# Swapping side chains on an antibody against a DUF488 protein

The target is a bacterial DUF488 family protein: MRIKRAYDPASPSDGYRILIDRLWPRGITKENLQADNWLKEVAPSTGLRKEFHSEKIDWQSFRKKYEAELQGPSAAAFEELKKLVKQHATVTLLFASKSEEQNHALILQKLLKG

The starting antibody Fv, with each chain numbered sequentially: VH: QVQLQESGPGLVKPSETLSLTCTVSGFFDDIDYWHWVRQAPGKGLEWLGVISVDGDTDYNTPFTSRLTISVDTSKNQFSLKLSSVTAADTAVYYCAREKQGGYGHWGQGTLVTVSS VL: EIVLTQSPDFQSVTPKEKVTITCRASQSVENLLHWYQQKPDQSPKLLIKHVSTRNSGIPSRFSGSGSGTDFTLTINSLEAEDAATYYCQQLGFGPDTFGQGTKLEIK

Here is the predicted structure of the unmutated complex.
């Protein structure tokens, strides 16, 4: 399973493409994004995102809280993601964030590998 | 077909709060973004901020301490509050819809004058 | 913040002429660059989105080109109704920003 920025060009090698952000990436058209699915409920909650971006919590705390959301309010969306990953030979998770080290796609990728 | 209409008082006293509402006819699509832009007399366009239907906001840097944008999807409305106004806030205020890039729909604009 | 600088600020033009307006970004905005027309006492109107795509209803005499930091709006055969102020805009790279505007008047 792969991750890719929504703004990077789509490739046939991406397989099944899933947008995992709560908000649509600014400025990109549906034609250019080419998402096969938008699982917005698997994204971190708006409140959790705001806590991290306002620096009220660090990345480790964000990760733990996000993992807790995936076991609670976002559990149904996380189960749907697991199904899609099983149904397709290749899945690519799409995200808008510029950070390649501190984004929720990496958390999902790690959880789905393990 | 989406149409936008600004409403609110045209005259606001210095130090008070400027308050405007944009009423949207048509769908509030969850991929769309809703903007406030202003234009002082004889000047260019100045972006103020944006809100999504989920209530997520971003504000232009000079306005972060004074500006609040909110949305009420049940009324098809989003609103602007700008606190502590001065004469420098006198402008035509526009609301606008962003759909996958570019602001394709604009309100007609409303002049707000800040004066004693 | 990304600064968009337009050139020229003002141009007096003759009908039927080709007009070129440039927009330079302080850093790359990729293809997330849009153009607007604003006539006196009217709201801005989206002309061109994503550098080169004409918005619905925009006459074919308007075209856009460029990439990265250097962009151009072209009016290939100016009509009198094209007298207006034109703005470029970027979004998706921090606060949305507009160029300072280019005013076209008819000779």
């Amino acid at each position: 399973m792969r991750i890719k920025r929504a703004y990077d060009p789509a490739s046939p090698s991406d397989g099944y493409r899933i947008l995992i952000d709560r908000l649509w990436p600014r400025g990109i058209t549906k034609e250019n994004l080419q998402a096969d699915n938008w699982l917005k409920e698997v994204a971190p909650s708006t409140g959790l995102r705001k806590e991290f971006h306002s620096e009220k919590i660090d990345w480790q705390s964000f990760r733990k809280k996000y993992e807790a959301e995936l076991q609670g309010p976002s559990a149904a969306a996380f189960e749907e993601l697991k199904k899609l990953v099983k149904q397709h030979a290749t899945v690519t998770l799409l995200f808008a964030s510029k950070s390649e080290e501190q984004n929720h796609a990496l958390i999902l990728q790690k959880l789905l590998k393990g | 077909q989406v149409q936008l209409q600004e409403s609110g008082p045209g005259l606001v006293k210095p130090s008070e709060t400027l308050s405007l509402t944009c009423t949207v006819s048509g769908f509030f699509d969850d991929i769309d973004y809703w903007h406030w832009v202003r234009q002082a007399p004889g000047k260019g366009l100045e972006w103020l901020g944006v809100i999504s239907v989920d209530g997520d906001t971003d504000y232009n840097t000079p306005f972060t301490s004074r500006l609040t944008i909110s949305v009420d999807t049940s009324k098809n409305q989003f609103s602007l509050k700008l606190s502590s106004v001065t004469a420098a806030d006198t402008a035509v205020y526009y609301c606008a819809r962003e759909k996958q890039g570019g602001y394709g729909h604009w309100g007609q604009g409303t002049l707000v004058t800040v004066s004693s | 913040e990304i600064v968009l600088t337009q050139s020229p600020d003002f141009q007096s033009v003759t009908p039927k002429e080709k007009v070129t307006i440039t927009c330079r970004a302080s850093q790359s905005v990729e293809n997330l660059l849009h153009w607007y027309q604003q006539k006196p006492d009217q709201s801005p109107k989206l002309l061109i989105k994503h550098v080169s795509t004409r918005n619905s209803g925009i006459p074919s005499r308007f075209s856009g080109s460029g990439s990265g930091t250097d962009f151009t709006l072209t009016i290939n055969s100016l009509e009198a109704e094209d007298a207006a102020t034109y703005y470029c805009q970027q979004l998706g790279f921090g606060p949305d920003t507009f160029g300072q505007g280019t005013k076209l008047e008819i000779k």

Nothing here is measured in a lab: every structure and outcome is a computer prediction.

## Round 1: VH E98->L + VH G101->I

Checked in silico, VH E98->L + VH G101->I looks like a major downgrade from the starting design, our first baseline. In CDR-H3, VH E98 forms a salt bridge with target R26, while VH G101 just grazes target G27. The variant cannot be placed reliably, so the cause is an inference: leucine cannot pair with arginine's charge, and isoleucine may crowd the target's loop.

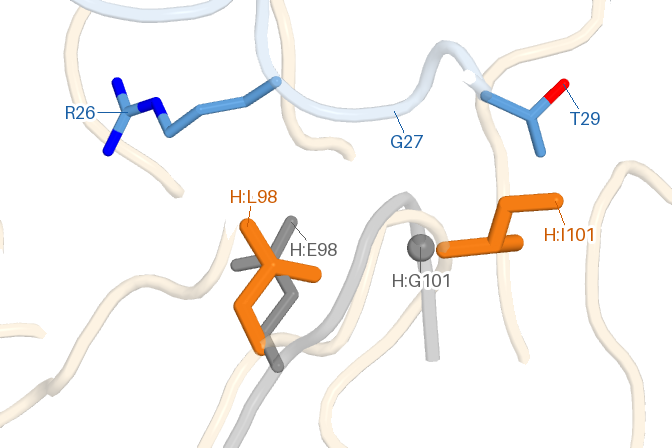
VH E98->L + VH G101->I near target R26, G27 and T29, with old side chains gray, new ones orange and target residues blue. The close-ups each come from a single predicted structure, whose polar contacts are dashed; only those that persist from model to model count as bonds in the text.

## Round 2: VH Q100->Y + VL L91->Q

For the VH Q100->Y + VL L91->Q variant, predicted affinity declines sharply. VH Q100 lies against target T29 and hydrogen-bonds to the backbone of target K30, while VL L91 rests on target R26. No dependable complex emerges. A rigid tyrosine may miss that hydrogen bond, or polar glutamine may replace leucine's packing poorly.

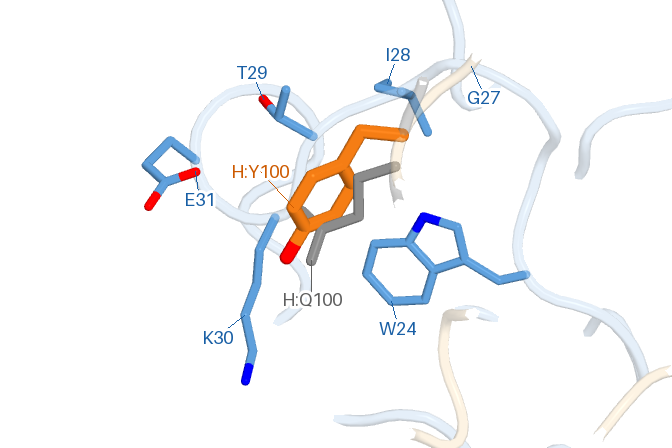
VH Q100->Y beside target W24, T29 and K30.

## Round 3: VH D56->S + VL H50->V

Taken as a pair, VH D56->S + VL H50->V appears to strongly disfavor predicted binding. VH D56 touches target L23 and pairs with target R49, and VL H50 hydrogen-bonds to the backbone of target G27. The new arrangement is uncertain, but serine lacks the charge for the salt bridge and valine's side chain cannot hydrogen-bond.

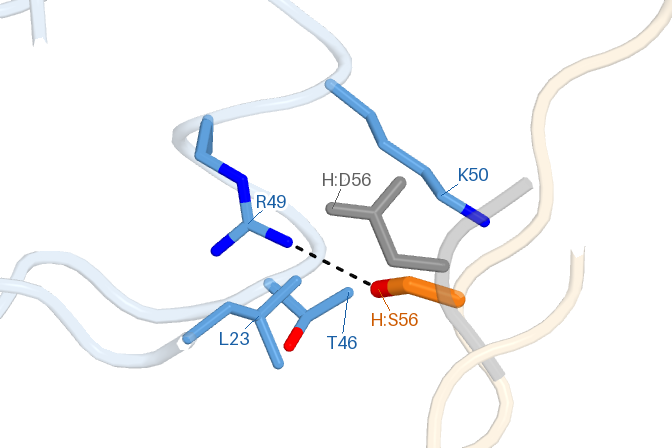
VH D56->S near target L23, T46, R49 and K50.

## Round 4: VH I31->M + VH D56->E

The predicted affinity of VH I31->M + VH D56->E falls in the improved class. VH M31 keeps isoleucine's contacts with target W24 and W38 and also reaches target K30. VH E56 preserves both the target L23 contact and the R49 salt bridge.

Elsewhere, VH S52 settles against target L23, VH D54 loses its salt bridge to target K40, and VH E98 stops packing against target R26 while keeping their charge pairing. Longer side chains of similar chemistry may fit better, though neither swap can be credited alone. Both join the baseline.

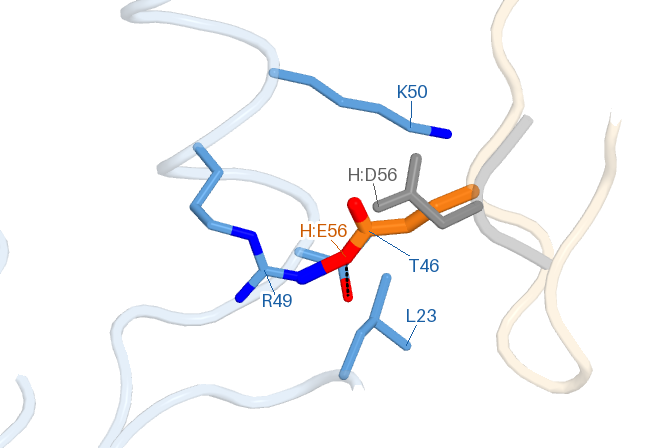
VH D56->E near target L23, T46, R49 and K50.

## Round 5: VH Y33->F

VH Y33->F is predicted to bind about as well as the baseline. Removing the hydroxyl costs a hydrogen bond to the backbone of target W24, but the ring stays on target R26 and now packs against L23 and W24 too. VH S52 and VH D54 lose touch with target L23. Gains and losses may cancel, and the baseline keeps tyrosine.

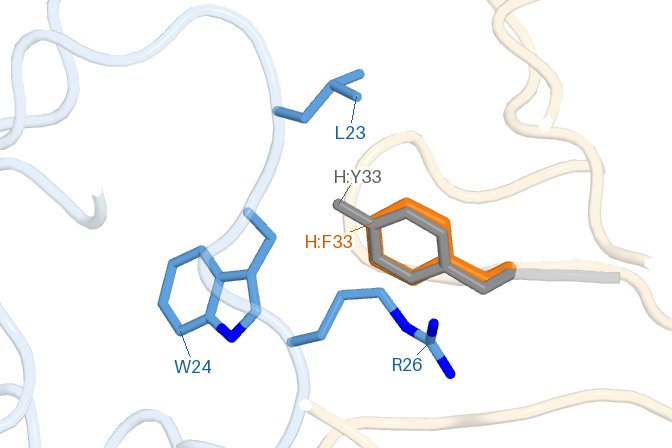
VH Y33->F among target L23, W24 and R26.

## Round 6: VH Q100->Y + VH G101->T

In silico, VH Q100->Y + VH G101->T looks like a steep downgrade, with no trustworthy structure. The glutamine that bonds to the backbone of target K30 is gone again, and threonine adds bulk near target G27. Sharing a swap with round 2 casts suspicion on the tyrosine without isolating it.

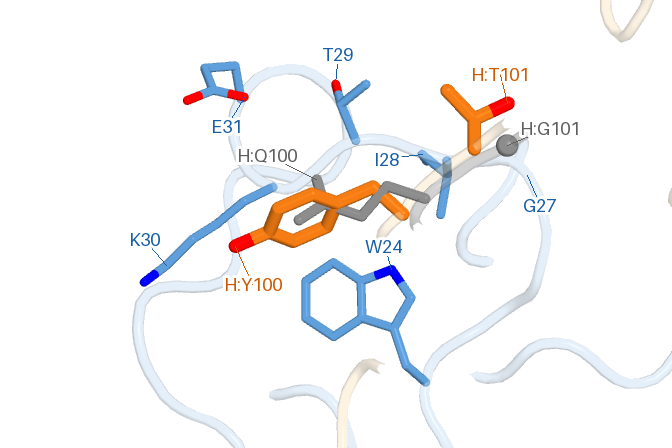
VH Q100->Y + VH G101->T beside target W24 and G27 through E31.

## Round 7: VH Y33->V + VL H50->D

For VH Y33->V + VL H50->D, computed affinity drops a long way. The original residues hydrogen-bond to the target backbone at W24 and G27, respectively, and the variant finds no convincing placement. Unlike phenylalanine, valine gives up the ring against target R26, while aspartate may be a poor stand-in for histidine.

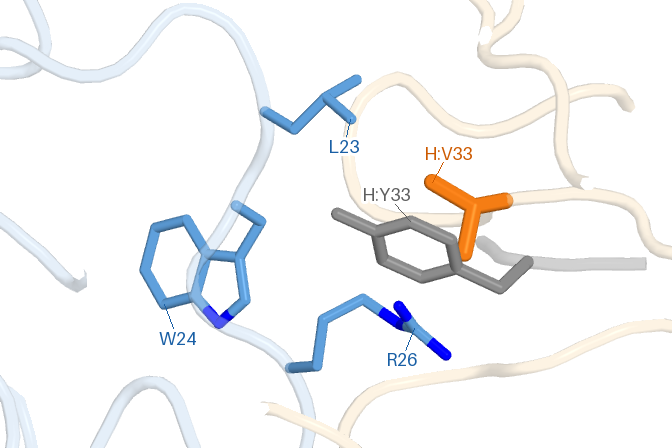
VH Y33->V among target L23, W24 and R26.

## Round 8: VL H50->Y + VL D96->W

Taken together, VL H50->Y + VL D96->W appears to weigh heavily against predicted binding. Tryptophan removes the charge that VL D96 offers target R26, and tyrosine replaces the histidine bonded to target G27. With the new contacts unresolved, lost polar interactions and extra bulk are both plausible causes.

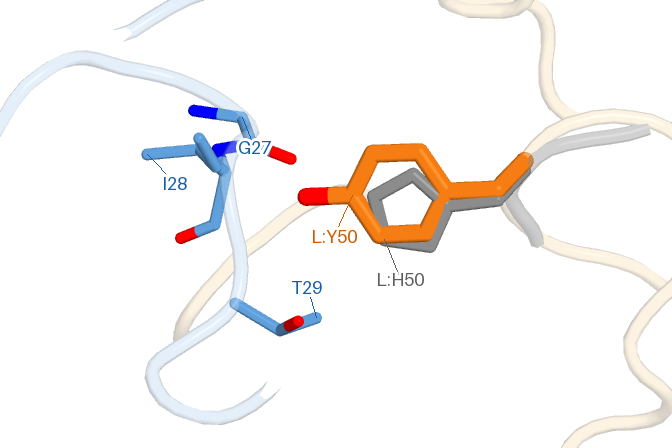
VL H50->Y, laid onto the earlier design's pose, near target G27, I28 and T29.

## Round 9: VH S52->W + VL H50->Y

The predicted affinity of VH S52->W + VL H50->Y rates as badly compromised. Little VH S52 sits against target L23, where tryptophan may not fit, and the bond from VL H50 to target G27 is again at risk. The modelled complex is too uncertain to separate these explanations.

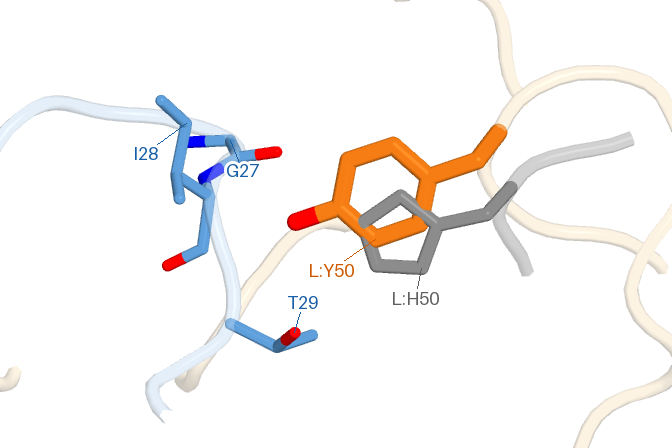
VL H50->Y near target G27, I28 and T29.

## Round 10: VH M31->V + VH E56->W

VH M31->V + VH E56->W is expected to bind far more loosely than the baseline, and it yields no clear binding geometry. Short, branched valine probably cannot span target W24, K30 and W38 as methionine does. Tryptophan, meanwhile, cannot form the salt bridge to target R49.

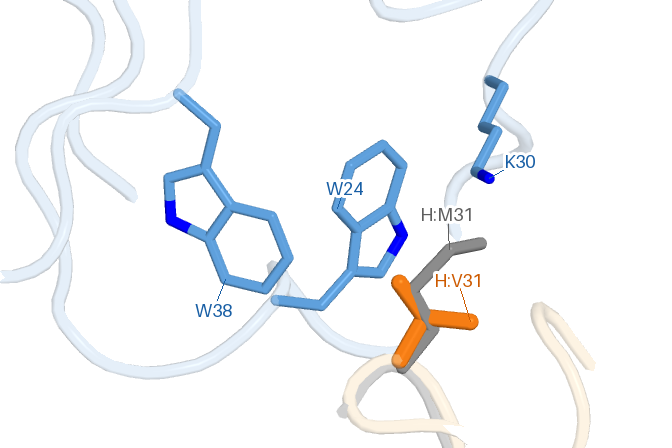
VH M31->V beside target W24, K30 and W38.

## Round 11: VH E98->Y + VH G101->Y

Checked computationally, VH E98->Y + VH G101->Y looks like a large step down. As in round 1, an acid facing target R26 disappears, the glycine beside target G27 grows, and no reliable structure results. Aromatic replacements fail as the aliphatic ones do, suggesting a need for the charge, the small size or both.

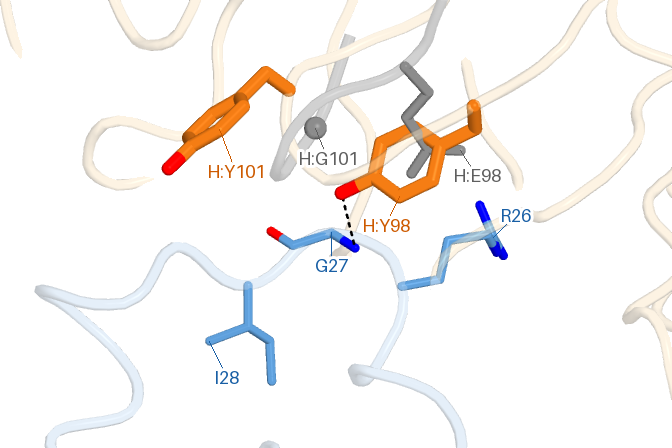
VH E98->Y + VH G101->Y near target R26, G27 and I28.

## Round 12: VH Y33->G + VL F93->R

For VH Y33->G + VL F93->R, predicted affinity falls steeply, leaving the antibody's position in doubt. Glycine strips away both the ring on target R26 and the hydrogen bond to target W24. VL F93 has no consistent target contact, so VH Y33 is the likelier loss, though the arginine could disturb CDR-L3.

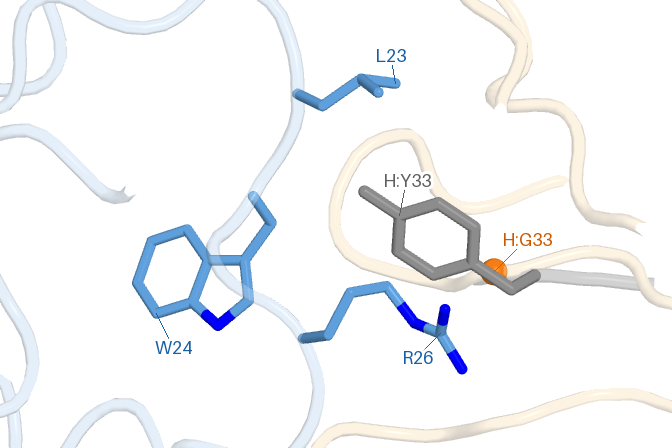
VH Y33->G among target L23, W24 and R26.

## Round 13: VL L32->F

Taken on its own, VL L32->F appears to favor predicted binding. In the current baseline, this leucine rests only on target G27. Phenylalanine keeps that contact and reaches target Y7, which leucine touches in the starting design. The broader ring probably covers this loop surface better, and the swap joins the baseline.

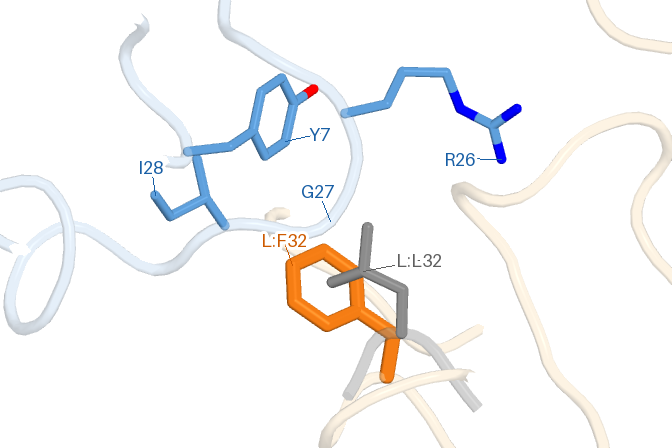
VL L32->F beside target Y7, R26, G27 and I28.

## Round 14: VH D30->N + VL E30->R

VH D30->N + VL E30->R lands in the improved class for predicted affinity. VH N30 gives up aspartate's salt bridge to target K40 but stays against W38. It also touches target L23, hydrogen-bonds to the R22 backbone and makes a backbone-to-backbone hydrogen bond with W24. VL R30 bonds to the backbone of target Y7, whereas glutamate has no lasting contact.

Nearby, VH D54 gains a salt bridge with target R22, and VH E56 slips off target L23. The new polar contacts plausibly outweigh the losses, although each swap's share is unknown. Both enter the baseline.

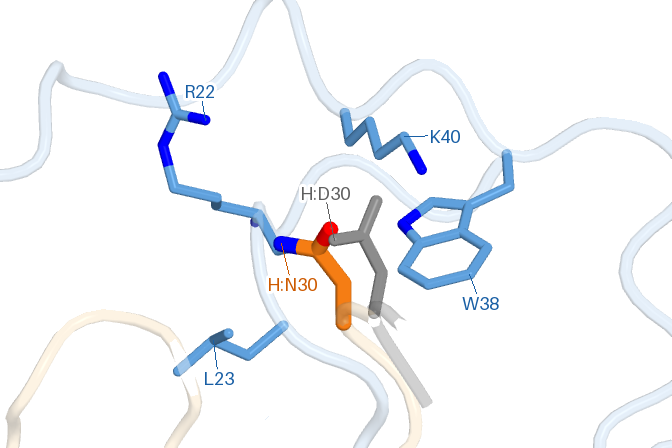
VH D30->N near target R22, L23, W38 and K40.

## Round 15: VL L91->Y

VL L91->Y is predicted to bind more loosely than the baseline. By now leucine only brushes target R26 and G27, while tyrosine presses against both and hydrogen-bonds to the G27 backbone. However, VH S52 leaves target L23 and VH D54 loses its salt bridge to target R22. The local gain may come at the expense of CDR-H2, and leucine stays.

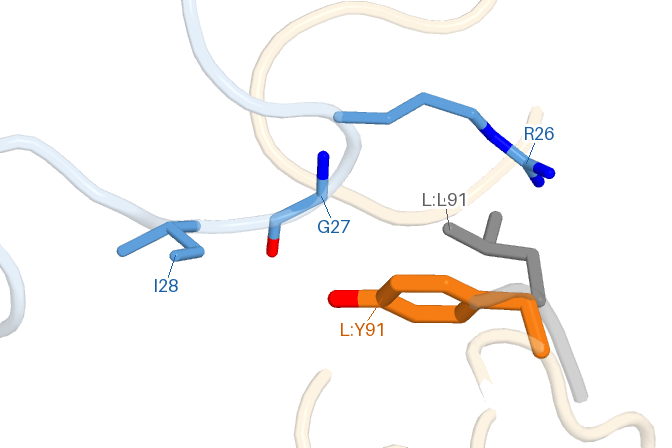
VL L91->Y beside target R26, G27 and I28.

## Round 16: VH M31->F

Checked in silico, VH M31->F looks like a downgrade. Phenylalanine touches target W24, K30 and W38 just as methionine does, and VH Q100 gains contact with target I28. Yet the salt bridge between VH D54 and target R22 disappears again. The stiffer ring may shift the fit, and the baseline keeps methionine.

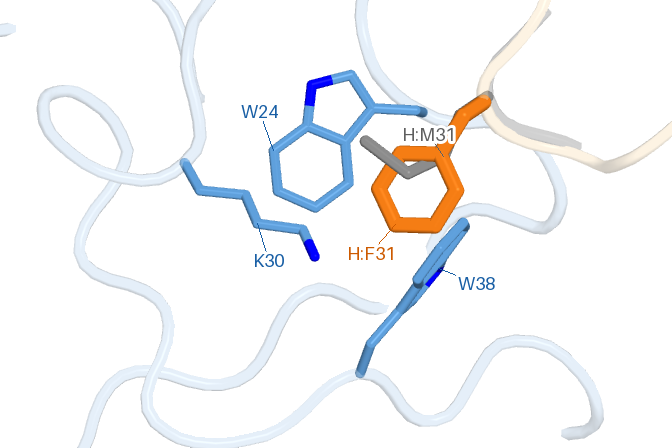
VH M31->F beside target W24, K30 and W38.

## Round 17: VL S52->T

For the VL S52->T variant, predicted affinity holds about steady. Neither side chain makes a persistent target contact, which probably explains why an extra methyl group matters so little. Serine stays.

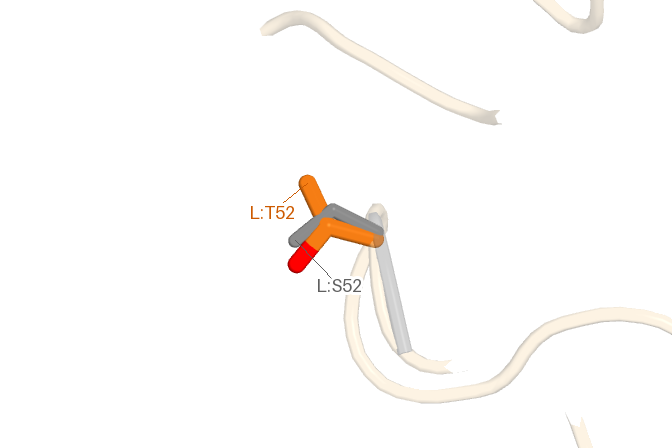
VL S52->T, with no target residue close enough to draw.

## The final design

The best design comes from round 14 and carries VH D30->N + VH I31->M + VH D56->E + VL E30->R + VL L32->F. It is predicted to bind far better than the start, through a confidently modelled interface.

Its sequence: VH: QVQLQESGPGLVKPSETLSLTCTVSGFFDNMDYWHWVRQAPGKGLEWLGVISVDGETDYNTPFTSRLTISVDTSKNQFSLKLSSVTAADTAVYYCAREKQGGYGHWGQGTLVTVSS VL: EIVLTQSPDFQSVTPKEKVTITCRASQSVRNFLHWYQQKPDQSPKLLIKHVSTRNSGIPSRFSGSGSGTDFTLTINSLEAEDAATYYCQQLGFGPDTFGQGTKLEIK

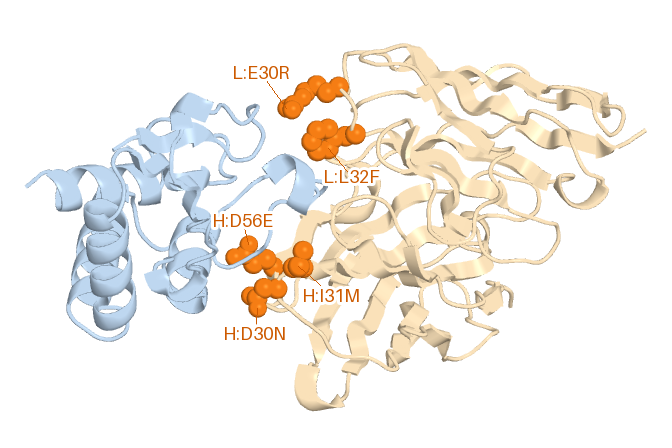
The whole final complex, with the target pale blue, the binder pale orange and side chains that differ from the start as orange spheres.

## What this target wants

The predictions favor acids facing the target's arginines: VH E98 and VL D96 at R26, VH E56 at R49, and VH D54 at R22. They also favor hydrogen bonds to the target's backbone, from VH N30 to R22 and W24, VH Q100 to K30, VL H50 to G27, and VL R30 to Y7.

For packing, they favor flexible VH M31 against target W24 and W38, small VH S52 at target L23, and aromatic VL F32 across target Y7, G27 and I28. Either tyrosine or phenylalanine serves at VH 33, against target R26.

The predictions argue against removing those acids, replacing VH Q100 or VL H50, or enlarging VH G101 or VH S52, although all that evidence comes from paired swaps. Single swaps warn against phenylalanine at VH 31 and tyrosine at VL 91, where a ring that fits locally comes with lost contacts elsewhere.